Target, a bacterial flavodoxin-like domain-containing protein: MKTAVIYYSRTGHSKRIAQAIGESLGVEPMNIKQKPKLSDVDLLFVVGGIYGGKSSPDLQSYMINVKNDQVNKAALVTSCMSKNTKQNEIRIVMKLNGIDVAEEEFICQGNFLFFGKGHPSDEDVNNAVAFANRMLAKQSMS

Starting binder, a nanobody: QVQLQESGGGLVQAGGSLRLSCAASGNIYSLRYMGWYRQAPGKEREFVAAITRGGNTEYADSVKGRFTISRDNAKNTVYLQMNSLKPEDTAVYYCASMLGQYWGQGTQVTVSS

In silico complex, binder last:
């Protein structure tokens, strides 16, 4: 089982989550700005934020070029300040490219203490790691 | 460079059908992904459906089972068959390529109750 973690982070929130998932899974998270090459990935975690209601154009552009011969399955991990936003554009691109995208998506619950200071919280990060381990367990049973 | 021209919009009663067409011109890279988005008054533009040159499709949950996207690669034309229309489908429908890098001018679809 080969896992990978990629992220795009504007404010550092997605990077913090990606780092925690990577530590738990024993893999180095990769910043999509470095244009990492993916090969033979069984399960890819895509950690991204929502900016102006959308995934970043940079992440969308990167994902257009990721095909199902590079990545078998993906799971989305969303860092956002709003409870009703998902990486919908990323999901569409990956599915059009033939990648099996998990229906369950992790979304930060948010923390409004001190006007969003301290987000993502330790609880958000721990829940993201728990999500990643659940997705890994599901993929290993296939 | 990329030109997208929609047609087929109009007024229809709830439960009715419409077929939208989009005539496209551009290079094969610019037309790899073709699709439809819509924008209702006071709302953000939202994804409806997309199709690749190879025929892979994706739909918004709100239109699955009612709308069908197709394309004719020889004519560079993309179609949206809209069945079982509801008042909430009322919007300006935009043809798009490359998931919104290029846009048409839009065509109005109005579904009356």
């Amino acid at each position: 089982m080969k896992t990978a973690v990629i992220y795009y982070s504007r404010t550092g929130h997605s990077k913090r989550i990606a780092q925690a998932i990577g530590e738990s899974l024993g893999v180095e998270p990769m910043n999509i700005k470095q244009k990492p090459k993916l090969s033979d990935v069984d399960l890819l975690f895509v950690v991204g934020g929502i900016y102006g209601g959308k995934s970043s154009p940079d992440l969308q552009s990167y994902m257009i070029n990721v095909k199902n011969d590079q990545v078998n399955k993906a799971a989305l991990v969303t860092s956002c300040m709003s409870k009703n936003t998902k990486q919908n554009e990323i999901r569409i691109v990956m599915k059009l490219n033939g990648i099996d995208v998990a229906e369950e998506e992790f979304i930060c619950q948010g923390n409004f203490l001190f006007f969003g200071k301290g987000h993502p919280s330790d609880e958000d990060v721990n829940n993201a790691v728990a999500f990643a381990n659940r997705m890994l367990a599901k993929q290993s049973m296939s | 460079q990329v030109q997208l021209q929609e047609s087929g919009g109009g007024l229809v009663q709830a439960g009715g059908s419409l077929r939208l067409s989009c005539a496209a011109s551009g290079n094969i890279y610019s037309l790899r992904y073709m699709g439809w988005y819509r924008q209702a008054p006071g709302k953000e533009r939202e994804f409806v459906a997309a199709i690749t040159r190879g025929g892979n499709t994706e739909y918004a949950d709100s239109v699955k089972g009612r709308f069908t996207i197709s394309r004719d690669n020889a004519k560079n034309t993309v179609y949206l068959q809209m069945n079982s229309l509801k008042p909430e489908d009322t919007a300006v429908y935009y043809c798009a390529s490359m998931l919104g890098q290029y846009w048409g001018q839009g065509t109005q679809v109005t579904v009356s109750s």

The site is mostly helical. Target Ile64, Ile92, Val93 and Leu96 offer hydrophobic surface, alongside Pro57, polar Gln60, Ser61, Asn65 and Asn97, and charged Lys54, Lys67, Glu89 and Lys95. Residues are numbered sequentially along each chain, not by an antibody scheme.

All structures and binding outcomes here come from computation, not experiment. Each variant mutates the baseline, the best binder so far, beginning with the starting nanobody.

## Variant 1

Problem: What do Met98→Phe and Leu99→Gly do in the binder's CDR3?

Solution: The modelled interface improves greatly, and this becomes the baseline. Met98 had no steady contact, whereas Phe98 packs against target Glu89, Ile92 and Val93. Leu99 lay against target Val93; Gly99 instead hydrogen-bonds through its backbone to target Gln60 and Ser61. Binder Gln101 also reaches target Pro57. The ring plausibly takes over the hydrophobic patch while glycine lets the loop settle closer, though their contributions cannot be separated.

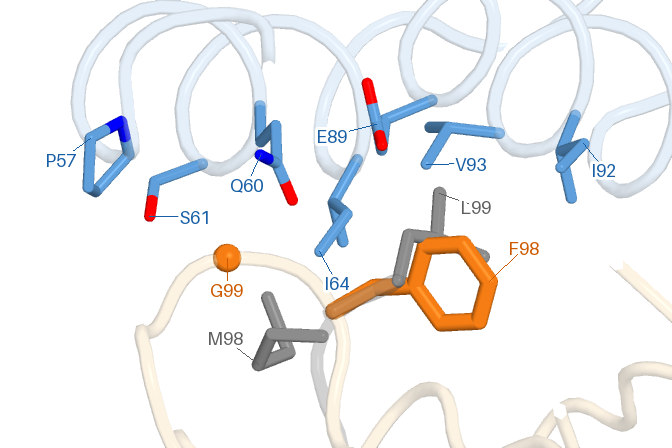
Met98→Phe and Leu99→Gly near target Gln60, Ser61, Ile92 and Val93, the old binder laid onto the new pose, with old side chains gray, new ones orange and target residues blue. These views use one predicted model apiece and draw its polar contacts as dashes; the description keeps to bonds found in a majority of the models.

## Variant 2

Problem: How does the binder fare with Tyr33→Leu in CDR1 and Thr52→Phe in CDR2?

Solution: The pair is predicted to destabilize the complex severely, and no reliable pose emerges. Tyr33 covered target Ile64, Val93, Leu96 and Asn97, hydrogen-bonding to the last, while Thr52 rested on target Leu96. Leucine cannot make that bond, and phenylalanine may be too bulky for threonine's place.

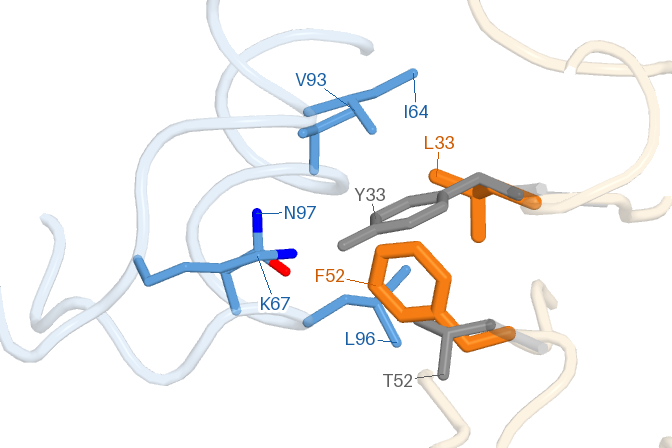
Tyr33→Leu and Thr52→Phe beside target Ile64, Val93, Leu96 and Asn97.

## Variant 3

Problem: What follows from Thr57→Ser in CDR2 with Gly99→Pro in CDR3?

Solution: The modelled interface deteriorates sharply, leaving the binder's placement uncertain. Thr57 only grazed target Leu96, but Gly99 bonded to target Gln60 and Ser61. Proline lacks a backbone NH and restricts the chain, which may not suit the loop as it stands.

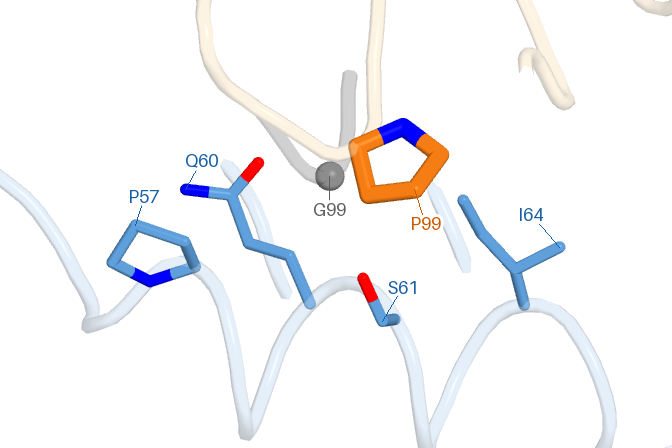
Gly99→Pro near target Pro57, Gln60, Ser61 and Ile64, the variant laid onto the baseline pose.

## Variant 4

Problem: What if Gly99→Pro comes with Gln101→Val, also in CDR3?

Solution: Again, a large predicted destabilization results, with no dependable pose. The mutations disturb Gly99's backbone bonds and Gln101's packing on target Pro57. Proline is common to both setbacks, suggesting that it fits poorly with the present neighbors.

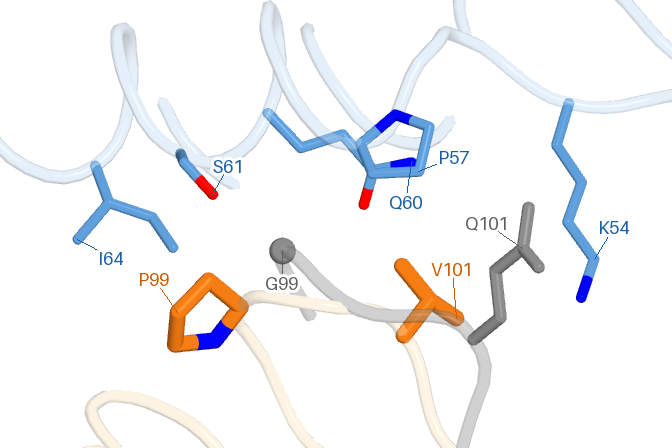
Gly99→Pro and Gln101→Val near target Lys54, Pro57, Gln60 and Ser61.

## Variant 5

Problem: What is the effect of Tyr33→Ile in CDR1 and Gly100→Gln in CDR3?

Solution: The modelled interface is about as good as before, and the baseline stays. Ile33 keeps tyrosine's packing on target Ile64, Val93 and Leu96 but loses Asn97. Gln100 brushes target Ser61, where Gly100 had no steady contact. Binder Gly99 loses its bond to that serine, and binder Arg45 approaches the like-charged target Lys54. Hydrophobic coverage may therefore matter more at position 33 than the hydrogen bond.

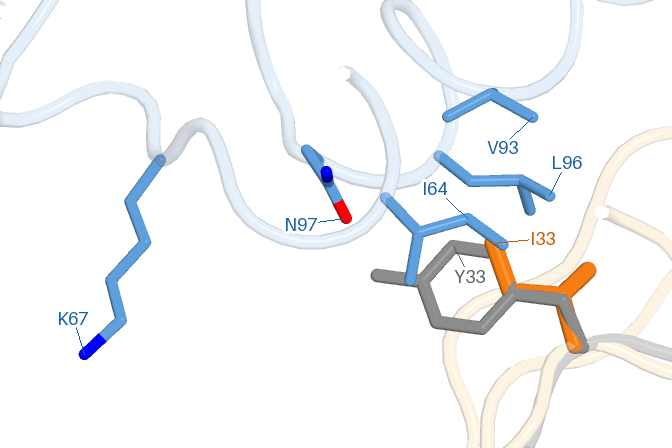
Tyr33→Ile beside target Ile64, Val93, Leu96 and Asn97.

## Variant 6

Problem: How do Asn56→Asp in CDR2 and Gly99→Leu in CDR3 affect the complex?

Solution: They are predicted to destabilize it greatly, and no pose is trustworthy. Asn56 hydrogen-bonded to the backbone of target Leu96; aspartate's side chain can accept such bonds but not donate them. Leucine, restored where glycine bonded to target Gln60 and Ser61, may now crowd binder Phe98. Either could be responsible.

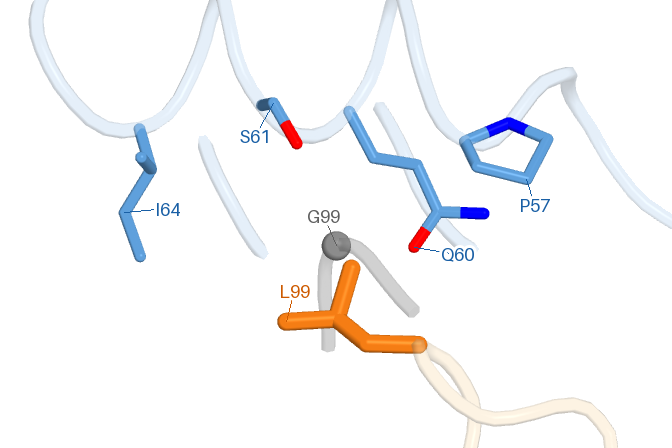
Gly99→Leu near target Pro57, Gln60, Ser61 and Ile64.

## Variant 7

Problem: What happens when Thr57→Ser, Gly99→Pro and Gly100→Leu are combined?

Solution: The modelled interface improves, and all three carry forward. Pro99 replaces glycine's hydrogen bonds with packing against target Pro57, Gln60, Ser61 and Ile64. Leu100, unlike the glycine before it, engages the target, bonding through its backbone to Lys54 and Gln60 and packing on Glu89. Ser57, like threonine, just skims target Leu96. Binder Arg32 gains target Ile64, while binder Asn56 loses its bond, Phe98 leaves target Glu89 and Gln101 leaves target Pro57.

Only Leu100 distinguishes this from variant 3, so it makes the difference in this setting, perhaps by anchoring a loop shape that accommodates proline.

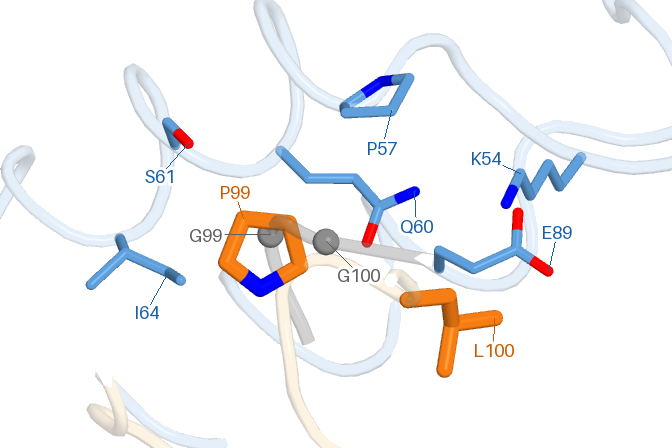
Gly99→Pro and Gly100→Leu among target Lys54, Pro57, Gln60, Ser61, Ile64 and Glu89.

## Variant 8

Problem: What comes of Glu58→Leu in CDR2 with Gln101→Val in CDR3?

Solution: Together they are predicted to stabilize the complex, giving a new baseline. Leu58 gives up glutamate's salt bridge to target Lys95, but keeps the packing on Lys95 and Leu96 and adds Ile92. Val101 meets target Pro57, which Gln101 had left. Added nonpolar contact seems to outweigh the lost charge pair, although neither mutation is tested alone.

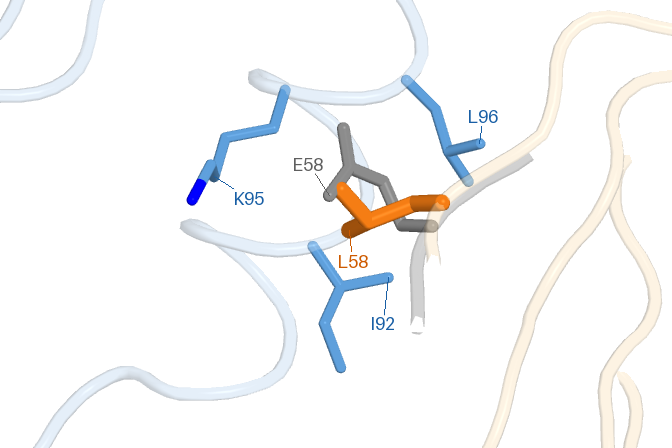
Glu58→Leu beside target Ile92, Lys95 and Leu96.

## Variant 9

Problem: How does the binder respond to Tyr33→Asn in CDR1 plus Asn56→Ile and Leu58→Met in CDR2?

Solution: The modelled interface deteriorates badly, with no convincing pose. In the baseline, Tyr33 spans target Ile64, Val93 and Leu96 and hydrogen-bonds to both Lys67 and Asn97. Small, polar asparagine is unlikely to cover that surface. Replacing Leu58, which packed on target Ile92, Lys95 and Leu96, or the peripheral Asn56 may also contribute.

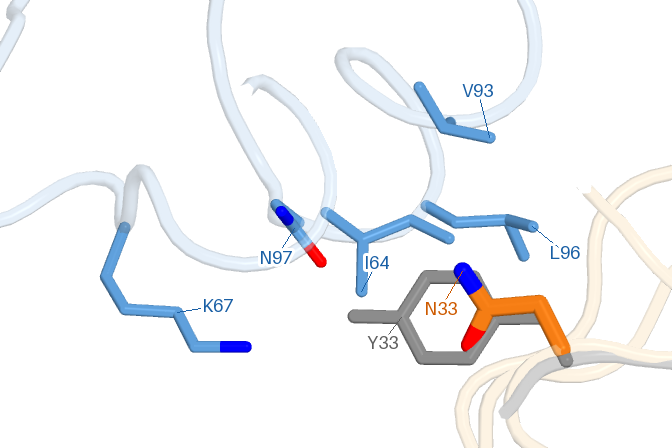
Tyr33→Asn near target Ile64, Lys67, Val93, Leu96 and Asn97, the variant laid onto the baseline pose.

## Variant 10

Problem: What do Ala50→Leu in CDR2 and Phe98→Leu in CDR3 bring?

Solution: The prediction is a much less stable complex, without a reliable pose. Ala50 lightly touched target Ile92 and Leu96, and there may be no room for leucine. At position 98, leucine may cover less of target Ile92 and Val93 than the ring did.

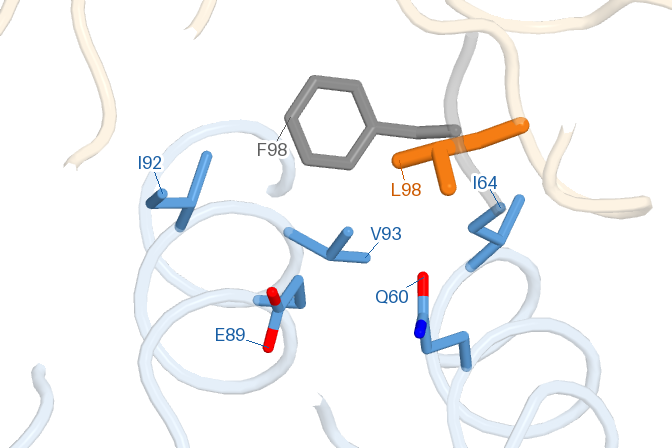
Phe98→Leu near target Glu89, Ile92 and Val93.

## Variant 11

Problem: What results from Tyr33→Asn in CDR1 with Leu100→Met in CDR3?

Solution: The modelled interface deteriorates greatly, and the binder adopts a different pose. Of tyrosine's many partners, Asn33 keeps only target Leu96, packing on it and bonding to its backbone. Met100 lies against target Lys67, without Leu100's contacts to Lys54, Gln60 and Glu89. Altering two anchors at once probably lets the binder shift.

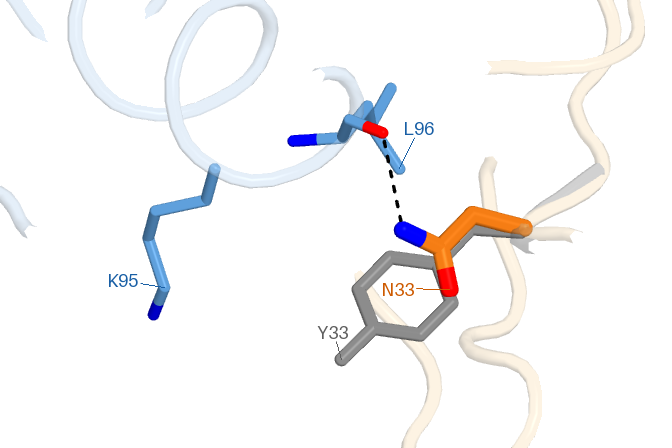
Tyr33→Asn near target Lys95 and Leu96, the old binder laid onto the new pose.

## Variant 12

Problem: How do Thr52→Ser and Leu58→Asn in CDR2 change matters?

Solution: Both together are predicted to destabilize the complex strongly. Ser52 only grazes target Leu96, where threonine packed. Asn58 retains Leu96 but loses target Ile92 and Lys95. Each mutation removes nonpolar surface facing the target helix, a likely reason for the decline.

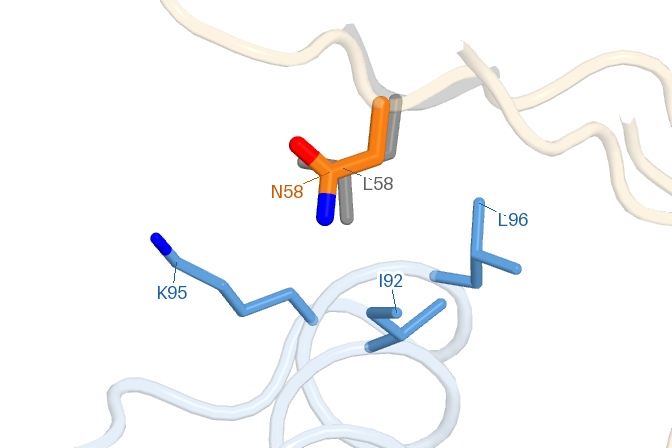
Leu58→Asn beside target Ile92, Lys95 and Leu96.

## Variant 13

Problem: What is the outcome of Ala50→Val in CDR2 and Leu100→Glu in CDR3?

Solution: A steep deterioration of the modelled interface follows, and the pose becomes uncertain. Leu100 packed on target Glu89, so glutamate could bring two negative charges together. Valine also adds bulk where Ala50 just reached target Ile92 and Leu96, and may crowd them.

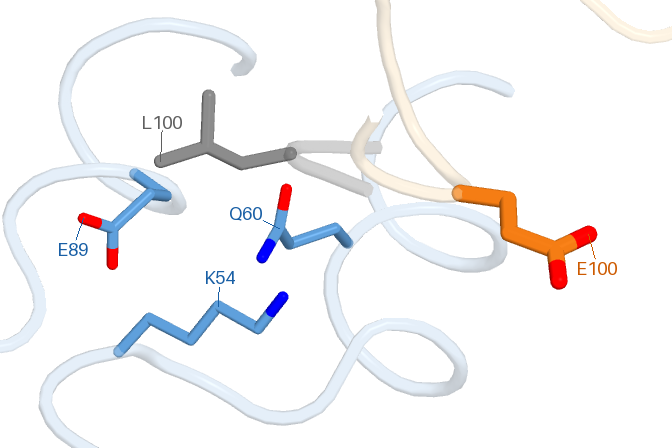
Leu100→Glu near target Lys54, Gln60 and Glu89, the variant laid onto the baseline pose.

## Variant 14

Problem: What about Arg32→Leu in CDR1 with Leu100→Lys in CDR3?

Solution: This variant is predicted to destabilize the complex greatly. Leu32 keeps target Ile64 and adds Ser61, but loses arginine's hydrogen bond to Asn65. Lys100 forms no salt bridge with target Glu89; it merely brushes Pro57, abandoning leucine's contacts. Binder Tyr33 trades target Asn97 for Gln60, and binder Phe98 loses target Ile92. New packing by binder Ala50 and Val101 apparently does not compensate.

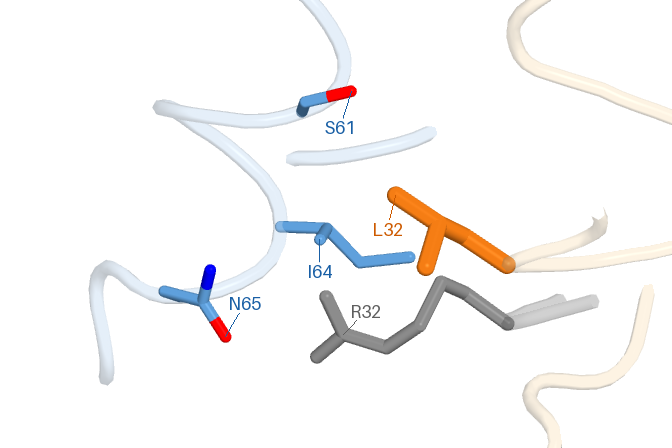
Arg32→Leu beside target Ser61, Ile64 and Asn65.

## Variant 15

Problem: How does the complex take Asn56→Val in CDR2 and Pro99→Val in CDR3?

Solution: Its modelled interface deteriorates markedly. Position 56 still only skims target Leu96, but Val99 keeps just Ile64 of proline's partners. Binder Phe98, Leu100 and Val101 lose target Val93, Glu89 and Pro57 respectively, though Val101 gains Lys54. These losses suggest that proline's rigidity helps position the whole loop.

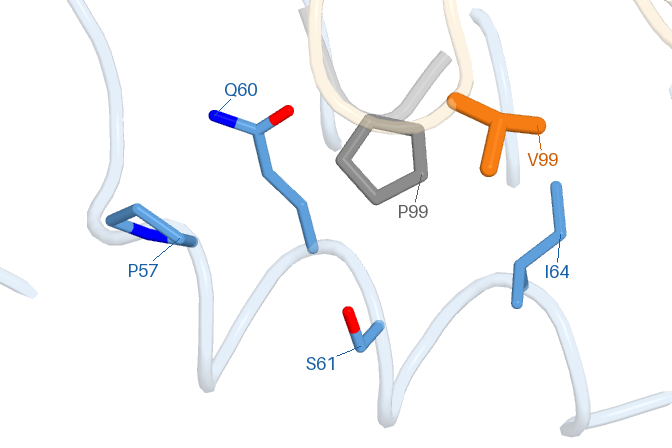
Pro99→Val near target Pro57, Gln60, Ser61 and Ile64.

## Variant 16

Problem: What do Tyr33→Thr in CDR1 and Phe98→Leu in CDR3 produce?

Solution: The predicted destabilization is large. Thr33 loses tyrosine's hydrogen bonds and broad packing, keeping only a faint touch on target Leu96. Leu98 holds target Val93 but no longer reaches Ile92. The smaller side chains probably leave the hydrophobic patch underfilled.

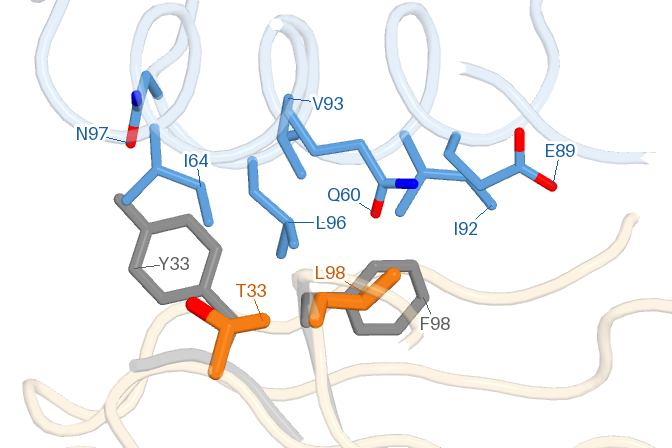
Tyr33→Thr and Phe98→Leu near target Ile64, Ile92, Val93, Leu96 and Asn97.

## What the target wants

The best design is variant 8, whose confidently modelled interface is greatly improved over the start. It carries Thr57→Ser, Glu58→Leu, Met98→Phe, Leu99→Pro, Gly100→Leu and Gln101→Val.

Final binder: QVQLQESGGGLVQAGGSLRLSCAASGNIYSLRYMGWYRQAPGKEREFVAAITRGGNSLYADSVKGRFTISRDNAKNTVYLQMNSLKPEDTAVYYCASFPLVYWGQGTQVTVSS

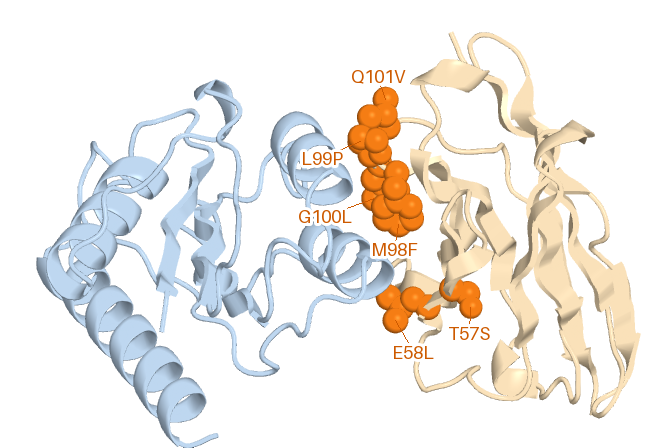
The whole final complex, target pale blue and binder pale orange, with side chains that differ from the start as orange spheres.

The predictions favor broad nonpolar coverage of target Ile64, Ile92, Val93 and Leu96. Binder Tyr33 and Phe98 supply it, supported by framework Phe47, Thr52 and Leu58. Position 33 appears to need a sizeable hydrophobic side chain: isoleucine is tolerated in one setting, while tyrosine adds hydrogen bonds.

In CDR3, they favor Pro99 together with Leu100, packing against the target helix from Pro57 to Ile64 and offering backbone bonds to target Lys54 and Gln60. Binder Val101 covers target Pro57, and binder Arg32 bonds to target Asn65.

They disfavor small polar residues at binder positions 33 and 58, leucine at 98, charge at 100, extra bulk at 50, and Pro99 beside Gly100. Because these mutations come in combinations, each warning remains an inference.